# Reshaping a nanobody against a PaaI family thioesterase

The target is a PaaI family thioesterase from unclassified Oscillospiraceae: MSYLEEFKEKNIDMGFNAAMGIEVLELEDDYSKVRIPIKDWEQNPINAVHGGIIFALGDVVGALATWKMGKMVTTQSCHISFLNAAINATDLIGEGRPLHLGKRTYVVDVEIRDTKGTLISKMTNEYHAMNREIV

The starting binder is a nanobody: QVQLQESGGGLVQPGGSLRLSCTASESISSLYSVGWYRQISGKERELVARIIIANGGTDYSDSVKGRFTITRDNTKNTVYLQMNSLKRGDTAVYYCNAIMYFHPLSLQIWGQGTQVTVSS

Predicted starting complex, target first:
């Protein structure tokens, strides 16, 4: 069973993640890719995607990049740079790549782009690996 | 890995009672919720009853309110579904379900299911 198939079996979309329309496109040993459609309420007054939505996408895709480790994680800290406004975006795509997969701490590099390939945001996310297995 | 084991299913006549048990392989105190879903043949799984572990709050589908009661015993890592006044329409495979919440993800676990058949 692929990582993506395992995720689809175990994932339950609740609350904020369900409202964002999370779609996991790829889930590999050292890489995750997630897409969200952009809804009207997620845009700020200048028609740019609200930074909170960008952050939430990056947080999810970053956690998924650690899936091979088989541990449940929780977000410890994130640093985000907002590099370009996502004006009139229909979708955003997040990509996660692990930088460090330690015993208790995972660090993941995240890039968020629009459908034209423009880099919207860059993140470095730190996750705490819990003593509980996913599988 | 958290595993869920159901027991207590079987054959019962209309108006009868059954008690289902769901035992977790680890402490249930760290789970968000434990509950029961059922799959009537030819239909999608549907919620029957759920208990929120932290505060004991319960949620029941309208079709079972007043007839079914969900309870827990944290010391045995077990959740029970008392099913009274059973009807033929309650015939289904009953699945234990647990939800774990770890920001930013919500994950679920299913048991293997236990058959309940209400028939004369």

The site spans target helices (including K10, D59, V60, L64 and W67), strands (V73, T75) and loops (I12, M72 and the C-terminal tail). The binder meets it mainly through CDR3. Numbering is sequential along each chain, with no antibody scheme. All structures and outcomes here are computed, not measured. Each step modifies the current lead, the best design so far, and only improvements are carried forward.

## CDR3 and the target helices

Does F102→I + L105→M weaken or strengthen the association with the target?

It is predicted to weaken it. In the current lead, binder F102 rests on target M72 and M130, and binder L105 on target L64. The variant cannot be placed reliably, so its contacts are unknown, and neither replacement can be blamed alone.

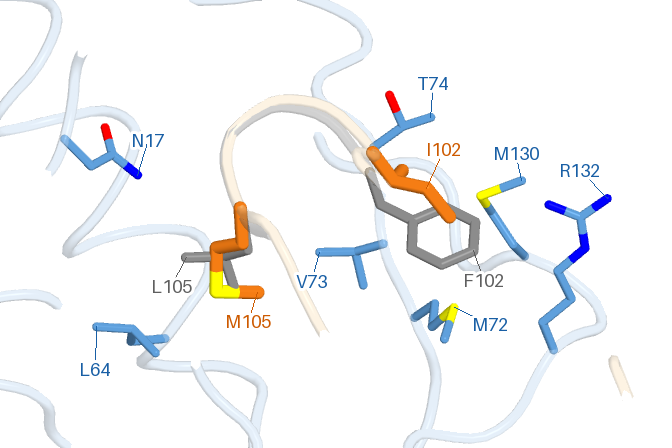
F102→I + L105→M, with old side chains gray, new ones orange, and target residues such as L64, M72 and M130 blue. Each close-up shows one of several predicted models, with close polar atoms joined by dashes; some don't hold up in repeat predictions, and the text doesn't count them.

Is it true that the L107→E variant and the current lead bind about equally?

No, predicted binding is far worse. Binder L107 lies against target K10, W67 and I134, and with glutamate no dependable arrangement emerges. A charge probably suits this largely nonpolar patch poorly, despite the nearby lysine.

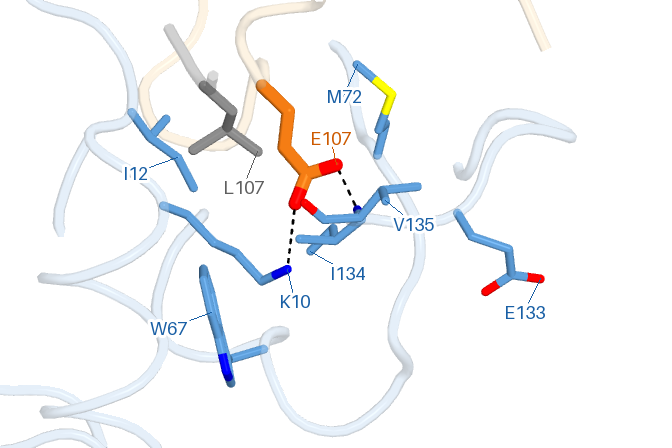
L107→E beside target K10, W67 and I134.

Is L105→G likely to improve, impair or maintain binding?

It is expected to impair it severely. Glycine removes the side chain that meets target L64, and the binder's position becomes uncertain. Lost hydrophobic contact and a floppier loop could both contribute.

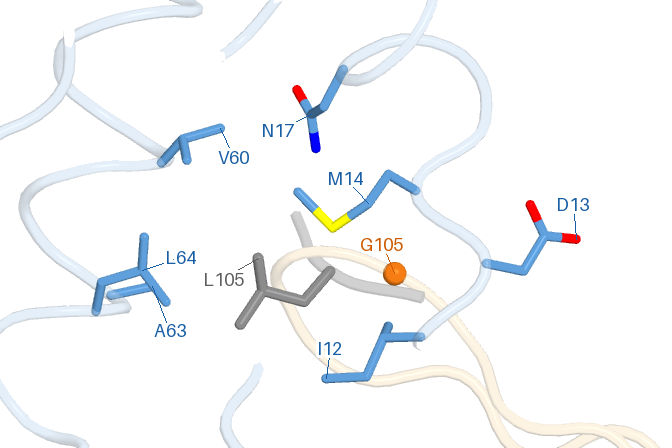
L105→G near target N17, V60 and L64.

Should we expect S27→P + P104→L to keep, gain or lose binding?

A large loss is predicted. Binder S27 only grazes target R132, whereas binder P104 sits against target D59, V60 and A63 and hydrogen-bonds through its backbone to N17. The variant finds no clear placement. Leucine may fit that space badly, though the new proline could also matter.

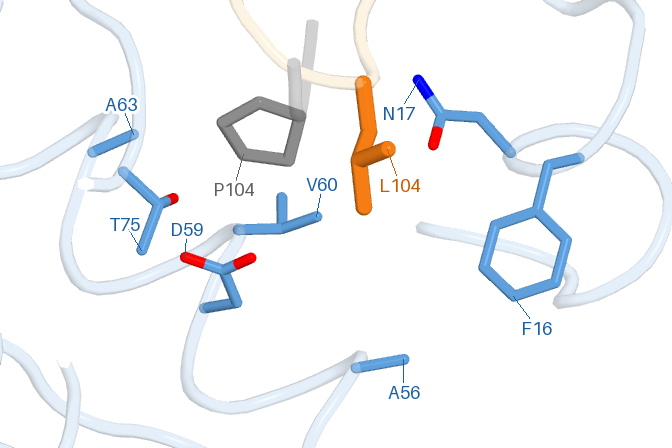
P104→L among target N17, D59, V60 and A63.

What happens to binding with F102→L?

Predicted binding is roughly unchanged, so the current lead stays. Leucine keeps the contact with target M72 and gives up M130, suggesting that the aromatic ring is dispensable in this arrangement.

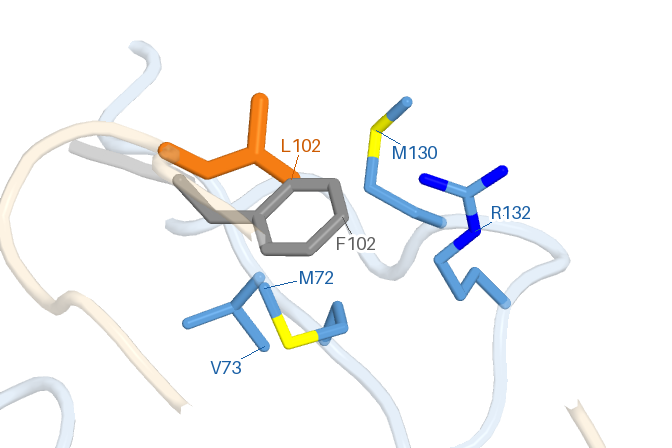
F102→L beside target M72 and M130.

If F102→L + P104→M goes into the binder, is the complex more or less stable?

It is modelled as much less stable, with no trustworthy geometry. Since F102→L alone makes little difference, suspicion falls on P104→M. A long nonpolar side chain may crowd target D59 and V60 where compact proline fits.

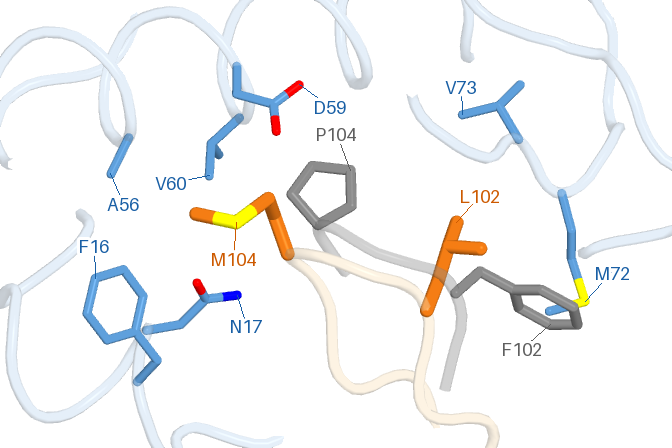
F102→L + P104→M near target D59, V60 and M72.

## CDR1, CDR3 and the target's tail and strands

Does S30→N + M100→G loosen or tighten the association?

It is predicted to tighten it, and both replacements are kept. Binder residue 30 trades a hydrogen bond to target R132 for packing against M130 and R132. Binder residue 100, formerly against target M72 and R132, now only brushes M72 and V135. Binder Q1 and E26 gain hydrogen bonds with target E133, although E26 also brings a like charge close.

CDR3 sits differently too, with F102 now against target A63, L64, W67, V73 and I134. Glycine may let the loop resettle, but its effect is not isolated.

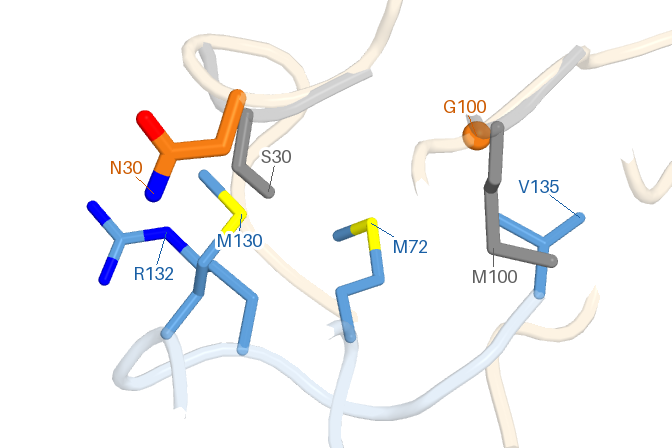
S30→N + M100→G with target M72, M130, R132 and V135.

True or false: the H103→T + L105→V variant binds about as well as the current lead?

False, its computed binding is worse. Binder H103 pairs backbones with target V73, touches T74 and hydrogen-bonds to T75, while threonine offers only a bond to the T75 backbone. Binder L105 reaches target F7, V60 and L64, but valine reaches just V60. Both smaller residues seem to underfill the site.

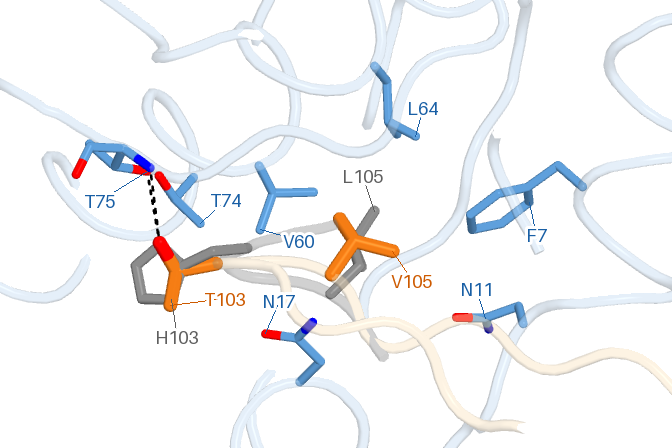
H103→T + L105→V with target F7, V60, L64 and T75.

Would you estimate that L31→P + F102→K improves, impairs or maintains binding?

The prediction is a large impairment. Binder L31 leans on target M72, and binder F102 occupies the hydrophobic patch around target L64 and W67. The variant's contacts are unresolved. Burying lysine there is plausibly costly, and proline may also distort CDR1.

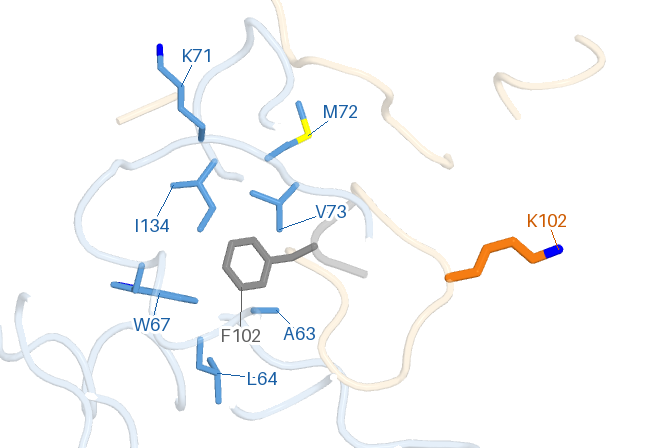
F102→K among target A63, L64, W67 and I134.

Is A98→F expected to keep, gain or lose binding?

It is expected to gain, and it joins the current lead. Alanine scarcely reaches target V135, and phenylalanine only skims R132 and V135. Binder E26 and N30 even lose contacts with target E133 and R132, respectively. The contacts do not explain this gain.

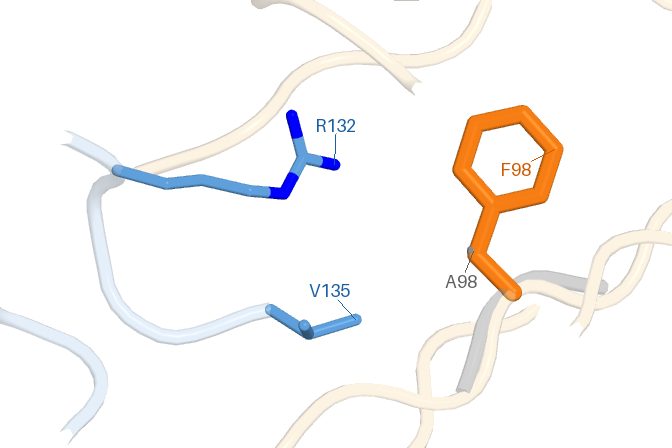
A98→F near target R132 and V135.

## CDR3 from target D59 to the I12 loop

What does P104→D + L105→F do to binding?

Modelled binding improves, and the pair is carried forward. Binder F105 keeps leucine's contacts with target F7, N17, V60 and L64 and adds I22. Binder D104 loses proline's packing and its bond to target N17, and sits near the like-charged D59. Elsewhere, binder V2 gains a backbone bond with target I134. Fuller hydrophobic packing may outweigh the repulsion, but neither replacement is tested alone.

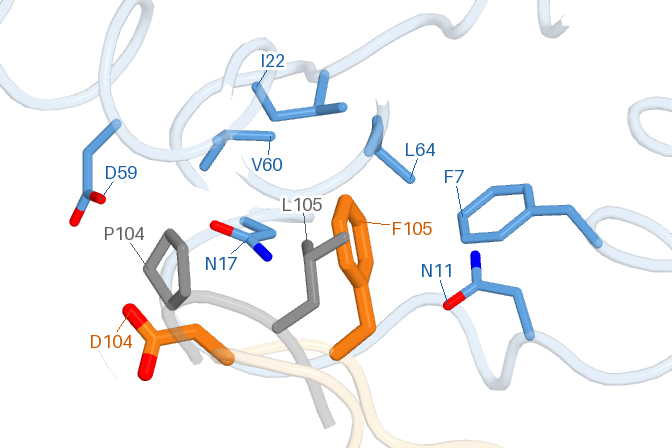
P104→D + L105→F with target F7, I22, D59 and L64.

With S106→V in the binder, is the complex more or less stable?

Its predicted stability is about the same, and the replacement is not kept. Both residues pair backbones with target I12 and touch I12 and M14, so the backbone probably matters more here than serine's hydroxyl.

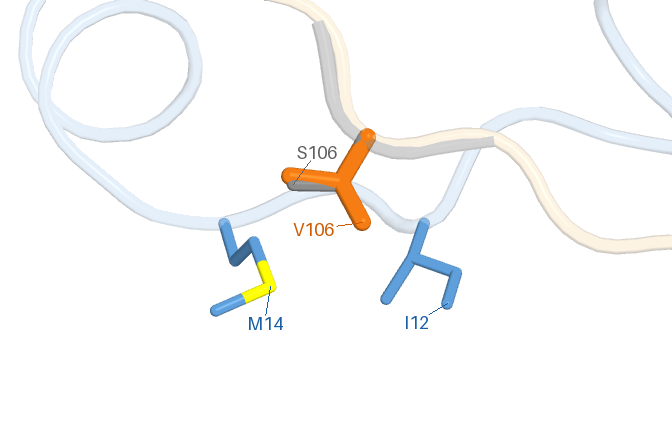
S106→V beside target I12 and M14.

Does N30→T + L107→F weaken or strengthen the association?

It is predicted to weaken it greatly. Binder T30 still meets target R132, and binder F107 keeps target F7, K10, N11 and W67 while adding I134. Binder V2 loses its backbone bond to that same I134, perhaps displaced by the ring, but the contacts hardly account for so large a drop.

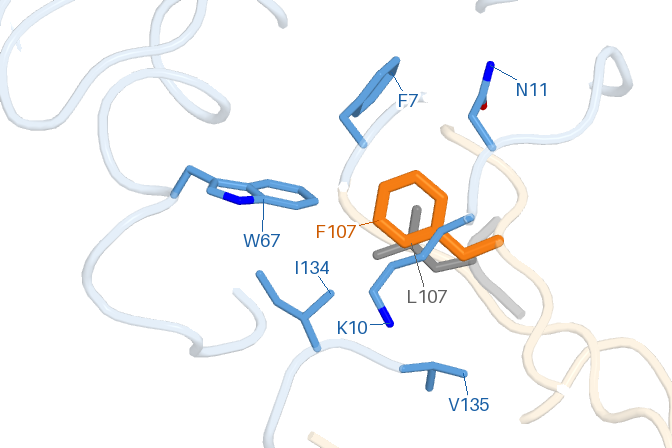
L107→F among target F7, K10, W67 and I134.

Is it true that Y101→P + S106→A leaves binding about equal to the current lead's?

No, computed binding is better, and both replacements stay. Binder P101 settles against target M72, which tyrosine hardly reaches. Binder A106 keeps the backbone bond to target I12 and the contact with M14, though it no longer packs against I12. Binder H103 picks up target Y127, and binder L107 picks up target I134. Proline may steady the loop, but the credit belongs to the pair.

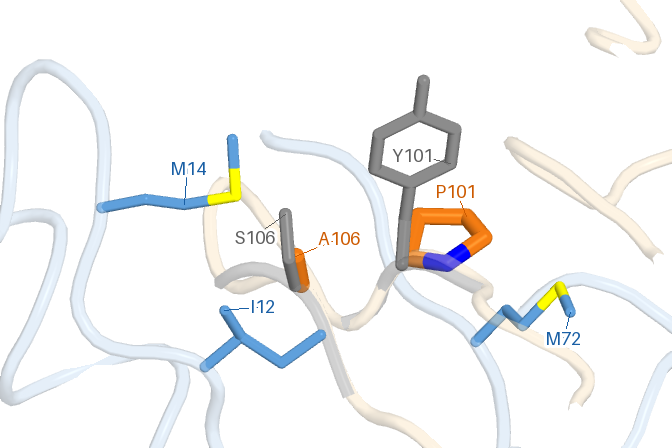
Y101→P + S106→A with target I12, M14 and M72.

Is G100→L + H103→Y likely to improve, impair or maintain binding?

It is expected to impair it sharply. Binder residue 100 makes only glancing contact either way. Tyrosine keeps histidine's bonds to target D59 and V73 but loses the T75 bond and Y127 contact, while binder Q1 loses its bonds to target K10 and E133. The larger ring may fit poorly, or the loop may need glycine's flexibility.

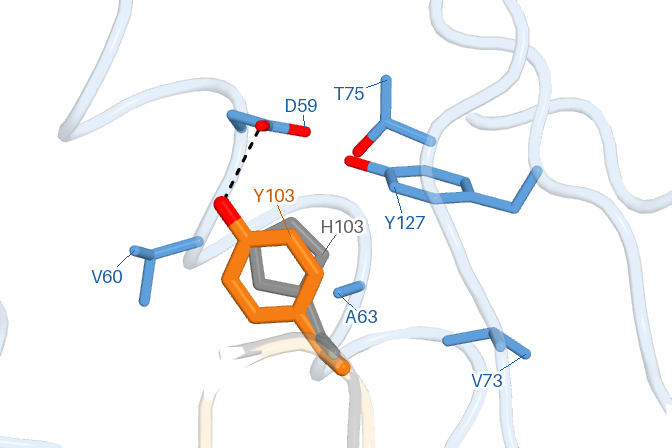
H103→Y among target D59, V73, T75 and Y127.

Can we expect L107→K + Q108→E to keep, gain or lose binding?

It is predicted to lose a great deal. Binder L107 nestles against target K10, N11, W67 and I134, while binder Q108 pairs backbones with target K10 and touches I12. The variant has no reliable bound structure. As with L107→E, charge at 107 is a likely cause, though Q108→E may contribute.

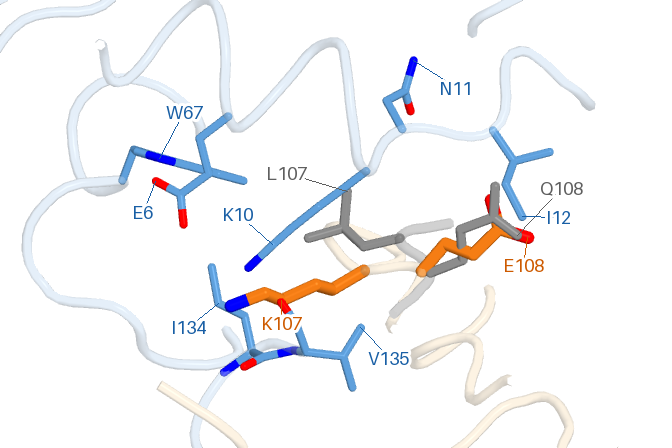
L107→K + Q108→E near target K10, I12, W67 and I134.

## The whole interface

The best design overall is: QVQLQESGGGLVQPGGSLRLSCTASESISNLYSVGWYRQISGKERELVARIIIANGGTDYSDSVKGRFTITRDNTKNTVYLQMNSLKRGDTAVYYCNFIGPFHDFALQIWGQGTQVTVSS

It carries S30→N + A98→F + M100→G + Y101→P + P104→D + L105→F + S106→A. Its predicted binding is far better than the starting design's, and its interface is modelled with confidence.

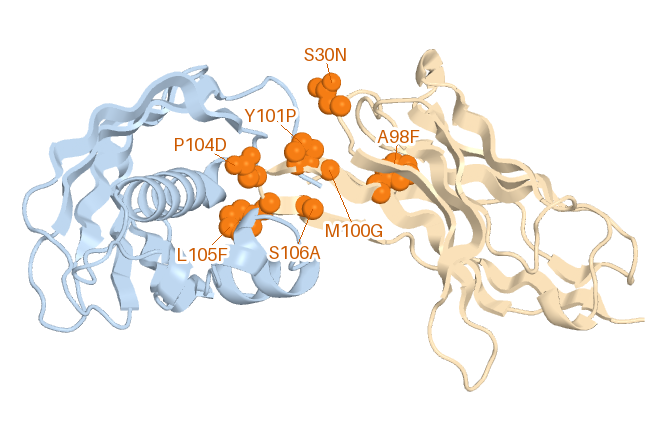
The final complex, with the target pale blue, the binder pale orange and side chains that differ from the start as orange spheres.

The predictions favor an interface carried by CDR3, with hydrophobic side chains against the target helices: phenylalanine at binder positions 102 and 105, and leucine at 107. They favor histidine at 103, bonded to target D59 and T75, while the backbones of binder 106 and 108 pair with target I12 and K10. Binder F98 helps for unclear reasons, and N30, G100, P101, D104, F105 and A106 each have support only as part of a pair.

The changes to avoid in the binder are charge at 107, loss of the side chain at 105 and, probably, a bulky nonpolar residue at 104. Paired replacements also caution against lysine at 102, threonine or tyrosine at 103, and phenylalanine at 107.